# A minibinder for a DUF6310 domain-containing protein

Our target is a DUF6310 domain-containing protein from Cystobacterineae, or possibly one domain of it: MYVNGKSFDALQLATRTLWEVKTDNFDKHSPRSRKFLAEVKLPEIRRERMLAEECGYKFVVGVRSAAHKEALLALDRSLKIVVMDWC

Our starting design is a minibinder of 92 residues: SVDSLTPIEAADRFVDLLMDAAEKVGLTDLNKLKELLAELARDGSPKKIRQVRKEFIAYGRELLEAGGVKFGKDELKLAEIAFDFDARVAMN

This is the structural model for those sequences.
Amino acid sequence: MYVNGKSFDALQLATRTLWEVKTDNFDKHSPRSRKFLAEVKLPEIRRERMLAEECGYKFVVGVRSAAHKEALLALDRSLKIVVMDWC
Amino acid sequence: SVDSLTPIEAADRFVDLLMDAAEKVGLTDLNKLKELLAELARDGSPKKIRQVRKEFIAYGRELLEAGGVKFGKDELKLAEIAFDFDARVAMN
């Protein structure tokens, strides 16, 4: 899904929502490493959100674990993050 | 030893060493390393990876030595494994 000069992983048409999926397994990292890695990833995630919102799309980050969601939300509580752990 | 660590364990170990050294020298964060790795999210070319790798290891060495850690062969190998893992995470 190519929007505003960036390829996004998925688009939900009905809700105008662009998705970016991060497959990193944060569960195996120590708490200090989780924070460090989330801080490394946050600037690009914020840029992706900005690119999506400039074109009128909502933006959601998909992650594999609650640990990853918690680490990102600790840095930016305004992010919309879904844990993709379907039964 | 360093040879028995998984990439995740090596990355965790290296962050722990850096954070401990930073505390000893009064540095509140690892902003330089985070900025170096974040550059790869926007440019993952082989040339950029080689440049960032050199800077990452050089900075890590300087910080560890400032914090009283002797930077020998084991520390270098740990930094190399940690960089390879952290770079992949940054580019994902």

Every structure and outcome here is a computational prediction, and none comes from an assay.

Let's get our bearings at the site, which is mostly helical. The target offers a hydrophobic patch made of Phe36, Leu37 and Val40. Toward one end lie its Lys28, His29, Arg32 and Ser33, and toward the other its Glu39, Lys41, Glu44 and Arg47. A nearby loop adds Thr23 and Asp24.

The binder lays helix 1 along the target's His29 and Arg32, and helix 2 over its Phe36 and Val40. Helix 4 and the tail reach toward the target's Asp24 and Lys41. We compare each mutant with the best design so far, which I'll call the template.

## Around the hydrophobic patch

We begin in helix 1 with V15W, a mutant predicted to associate far less readily than the template. The binder's Val15 nestles against the target's Arg32 and Phe36. With tryptophan there, no reliable arrangement of the complex emerges, so we have no new contacts to inspect. My inference is that the double ring is too bulky for the space, and we keep valine.

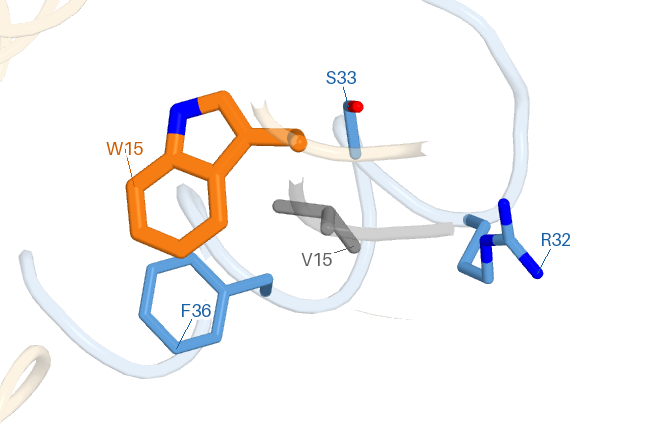
Here is V15W beside the target's Arg32, Ser33 and Phe36, with the old side chain gray, the new one orange and target residues blue. Throughout, dashed lines are the polar contacts of just the one model drawn; the text goes by what most predictions agree on, which may be fewer bonds.

Over in helix 4, V89K gives a binder whose predicted affinity is on par with the template's. Val89 touches the target's Asp24, Leu37 and Lys41, and its backbone hydrogen-bonds to that lysine. Lys89 leaves Lys41 and finds a hydrogen bond to the target's His29, while the binder's Asn92 loses its bonds to the target's Thr23 and Lys41. Gains and losses may cancel, and the template stands.

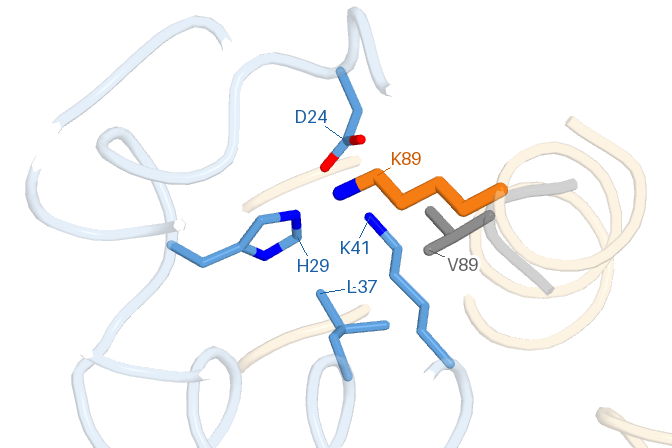
V89K is shown with the target's Asp24, His29, Leu37 and Lys41.

With K34I in place in helix 2, modelled binding is stronger than for the template. The binder's Lys34 lies across the target's Phe36, Glu39 and Val40, forming a salt bridge with the glutamate. Isoleucine keeps those neighbors and gives up the bridge, and the binder's Leu33 slips off Phe36. Presumably a branched hydrocarbon suits this greasy surface well enough to outweigh an ion pair, which often earns little when exposed to water. We carry K34I forward.

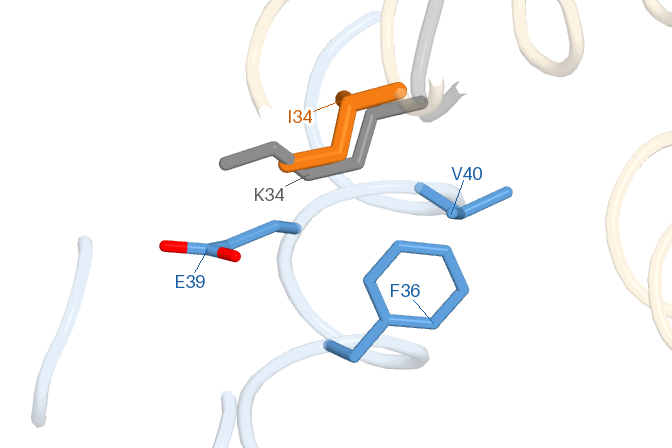
K34I is shown with the target's Phe36, Glu39 and Val40.

As far as predicted binding goes, E80K is neutral. Neither glutamate nor lysine makes a lasting contact with the target from this part of helix 4, which probably explains why reversing the charge matters so little. Glu80 stays.

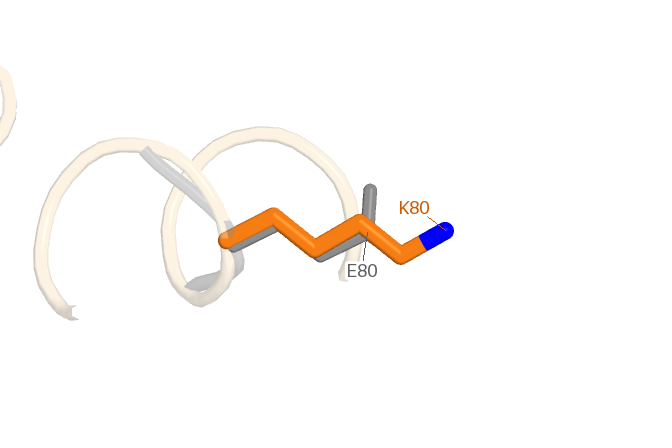
E80K is shown with no target residue near enough to draw.

## Helices 1 and 2, facing the target's Arg32 and Phe36

Should the binder carry M19W, its affinity is expected to hold steady. Met19, in helix 1, leans on the target's Arg32, and tryptophan does the same. The binder's Leu33 also returns to the target's Phe36, but the large ring itself finds no new partner. We leave this substitution behind.

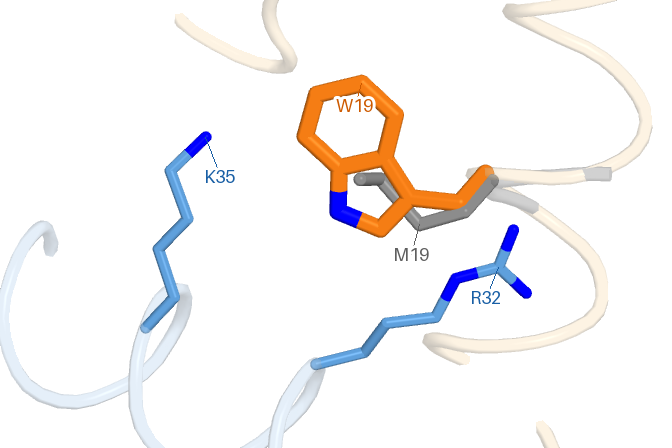
M19W appears alongside the target's Arg32 and Lys35.

Next door, the computed effect of D20P on binding is unfavorable. The binder's Asp20 forms a salt bridge with the target's Arg32, whereas proline only grazes it. Proline also lacks the backbone amide hydrogen that a helix uses, so both the lost charge pair and local strain could contribute. We keep aspartate.

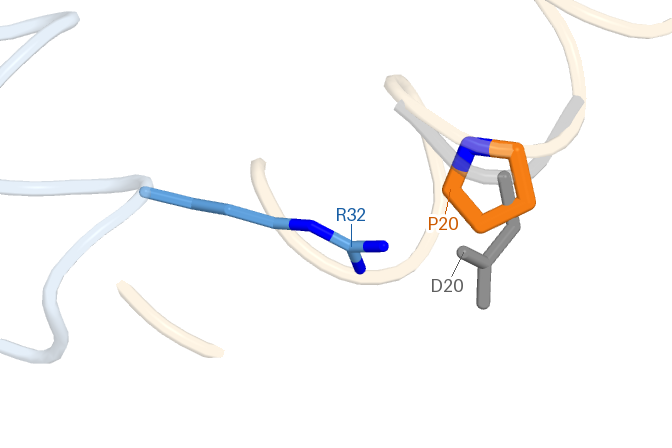
D20P appears alongside the target's Arg32.

Back in helix 2, the I34M mutant is predicted to associate less readily than the template. Methionine meets the same target residues as isoleucine: Phe36, Glu39 and Val40. Around it, though, the interface shifts. The binder's Met19, Leu33 and Asp86 gain contact with Phe36 as its Leu37 loses it, and its Val15 and Phe85 part from the target's Arg32 and His29, respectively. Since lysine and methionine are both long and flexible, I suspect that isoleucine's compact shape matters along with its hydrophobicity. Ile34 remains.

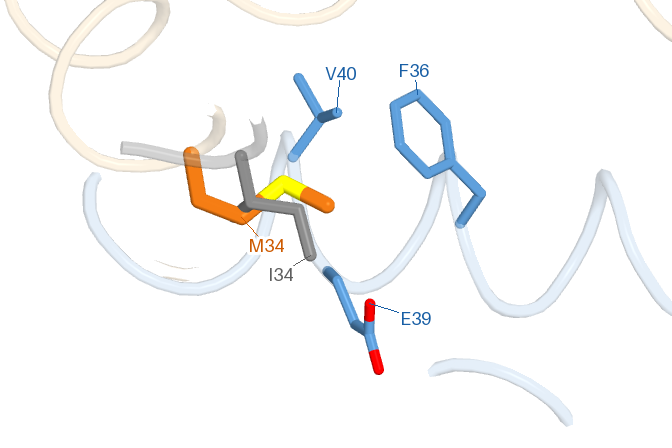
I34M appears alongside the target's Phe36, Glu39 and Val40.

D12N, in helix 1, is modelled to bind about as tightly as the template. Asp12 hydrogen-bonds to the target's His29 and Ser33 and to the backbone of its Ser30. Asparagine retains the bonds to His29 and Ser33 but loses the one to Ser30, along with close packing against the histidine. Meanwhile, the binder's Leu33 regains the target's Phe36. The charge seems dispensable when those bonds survive, and we stay with Asp12.

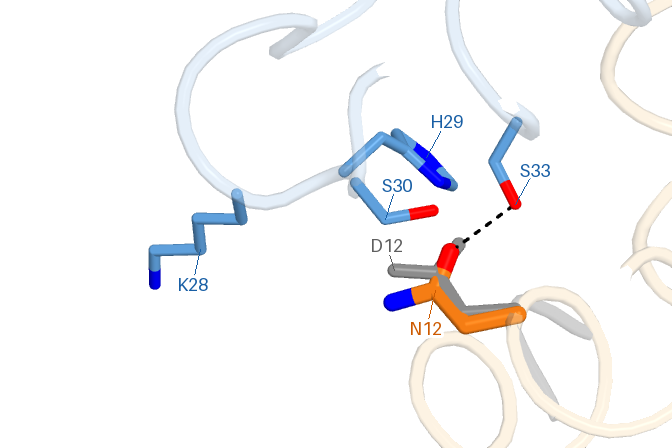
This view shows D12N with the target's Lys28, His29, Ser30 and Ser33.

With V15D in place, predicted binding is far weaker than for the template. As with tryptophan, valine's fit against the target's Arg32 and Phe36 gives way to a complex that cannot be placed with confidence. You might expect aspartate to pair with the arginine, but burying a charge beside a phenyl ring is costly. Together, the two mutants suggest that this position needs something both small and nonpolar, so Val15 stays.

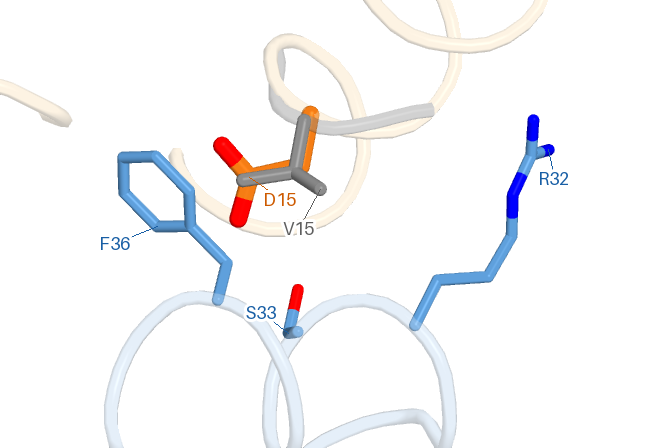
V15D is laid onto the earlier design's pose, with the target's Arg32, Ser33 and Phe36.

For modelled binding, D20E is detrimental. Glutamate keeps the negative charge and adds just one methylene group, yet it scarcely brushes the target's Arg32, and the salt bridge is gone. Proline loses the same bridge, which points to aspartate's particular reach as the useful feature. We retain Asp20.

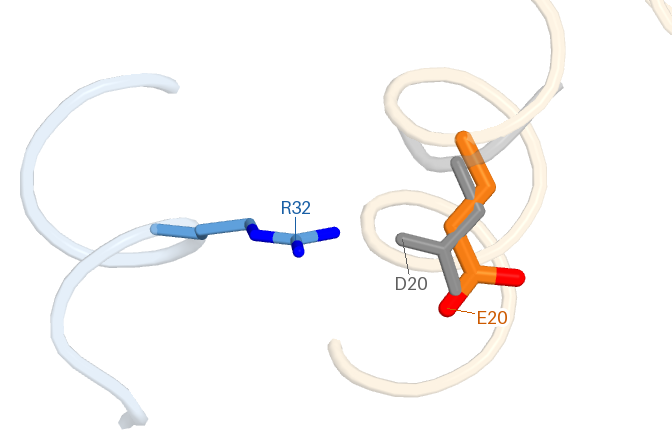
This view shows D20E with the target's Arg32.

## The edge near the target's Lys41 and Pro43

If the binder carries V89E, its computed affinity stays about level. In the present template, Val89 touches the target's Leu37 and Lys41. Glutamate trades the leucine contact and the backbone hydrogen bond for a salt bridge to Lys41, but also comes near the target's negatively charged Asp24. Attraction and repulsion plausibly offset each other, amid some repacking elsewhere. The template is unchanged.

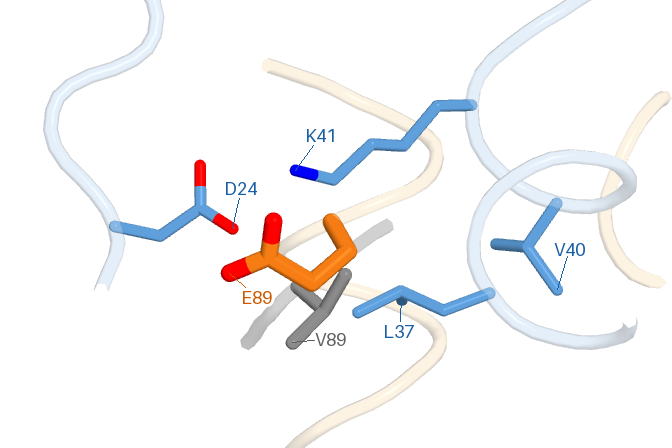
Here is V89E with the target's Asp24, Leu37, Val40 and Lys41.

In helix 2, the predicted effect of A38L on binding is unfavorable. Alanine and leucine both rest against the target's Pro43. With leucine, the binder's Phe85 gains the target's Leu37, but its Ala41 leaves the target's Glu44, its Val15 leaves Arg32, and its Val89 loses the backbone bond to Lys41. The extra bulk may act as a wedge that nudges the binder out of position. We keep alanine.

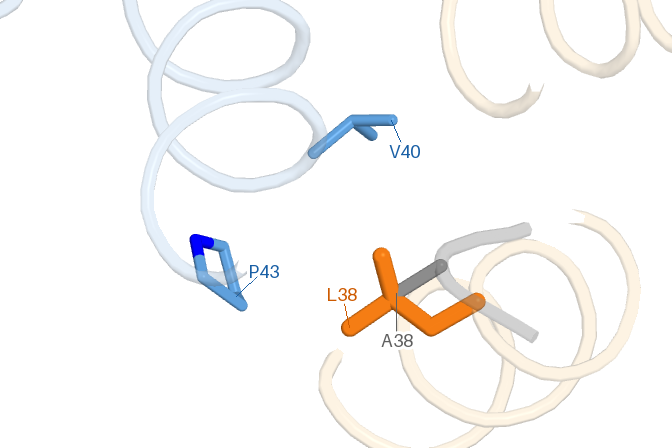
Here is A38L with the target's Val40 and Pro43.

## Along the target from Lys28 to Val40

The M19Y mutant is predicted to associate more readily than the template. Like methionine, tyrosine lies against the target's Arg32, and the binder's Leu33 recovers its contact with the target's Phe36. An aromatic ring can stack well with arginine, but remember that tryptophan shows the same contacts without the benefit. Tyrosine's smaller ring or its hydroxyl may fit better, though the contacts don't settle the matter. M19Y joins the template.

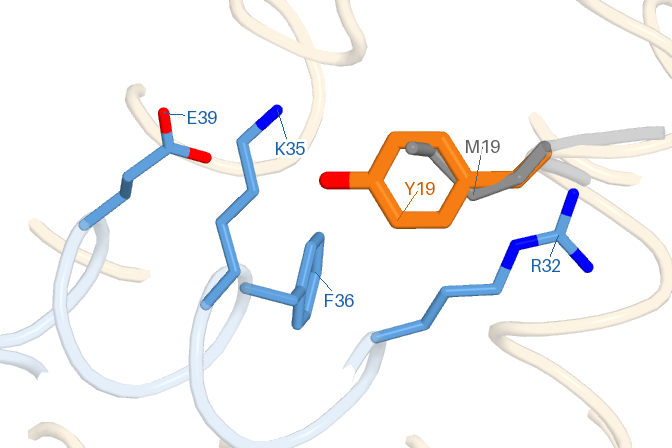
M19Y is drawn with the target's Arg32, Lys35, Phe36 and Glu39.

F85V, in helix 4, gives a binder expected to be tighter than the template. Phe85 presses against the target's His29, while valine hardly reaches it. Elsewhere, the binder's Asp86 now meets the target's Leu37, and its Asn92 settles against the target's Asp24. One reading is that removing the ring lets the end of the binder seat more closely. We carry F85V forward.

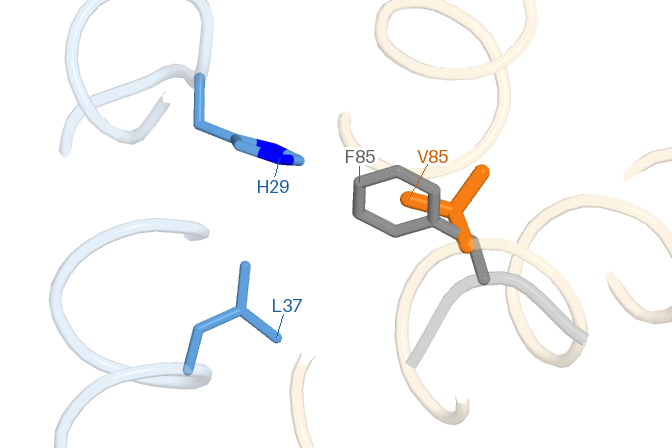
F85V is drawn with the target's His29 and Leu37.

With I8W in place, early in helix 1, computed binding is about the same as for the template. Ile8 touches the target's Lys28 and His29, and tryptophan keeps only Lys28. This position appears to lie at the rim, where a large side chain could find room without adding much. Ile8 stays.

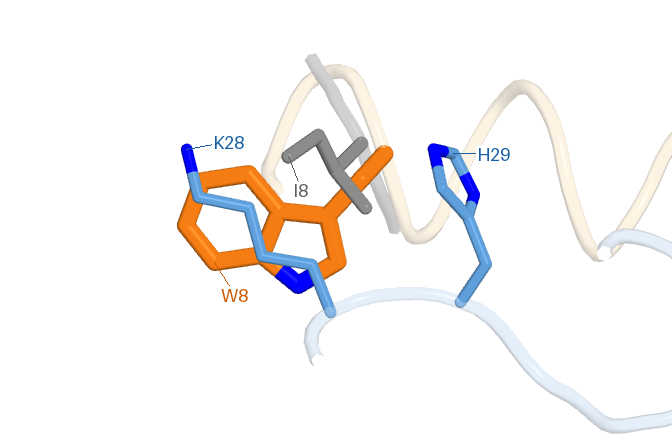
I8W is drawn with the target's Lys28 and His29.

In terms of predicted binding, L37V is neutral. The binder's own Leu37, in helix 2, spans the target's Phe36 and Val40, whereas the shorter valine reaches only Val40. Other binder residues surround Phe36, which may soften the loss. We keep leucine.

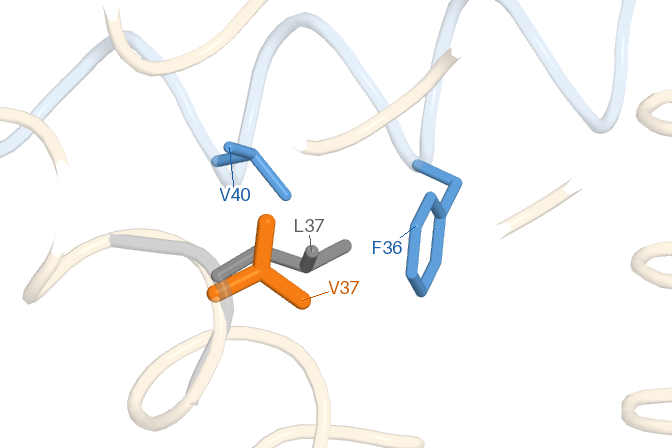
L37V is drawn with the target's Phe36 and Val40.

## The interface as a whole

The best design overall is K34I+M19Y+F85V, predicted to bind far better than the start, with a confidently modelled interface: SVDSLTPIEAADRFVDLLYDAAEKVGLTDLNKLIELLAELARDGSPKKIRQVRKEFIAYGRELLEAGGVKFGKDELKLAEIAFDVDARVAMN

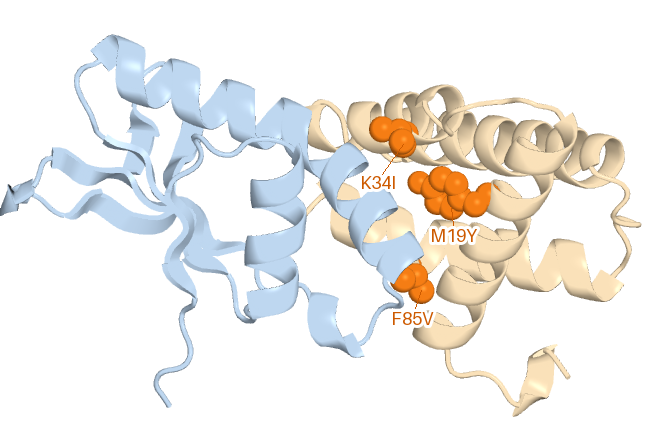
The whole final complex shows the target in pale blue and the binder in pale orange, with side chains that differ from the start as orange spheres.

So what does this target want? The predictions favor a nonpolar collar around its Phe36, supplied in the final design by the binder's Val15, Tyr19, Leu30, Leu33, Ile34 and Leu37. Among the residues tried, compact, branched ones do best at positions 15 and 34. Against the target's Arg32, the favored arrangement has tyrosine at 19 and aspartate at 20, alongside a salt bridge from the binder's Asp16, which is left untested.

At the polar end, the favored design hydrogen-bonds through positions 12 and 92, with aspartate or asparagine serving at 12, and it has valine in preference to phenylalanine at 85. Binder positions 8, 37, 80 and 89 tolerate the substitutions tried. The predictions argue against a bulky ring or a negative charge at 15, a long flexible chain at 34, proline or glutamate at 20, and added bulk at 38.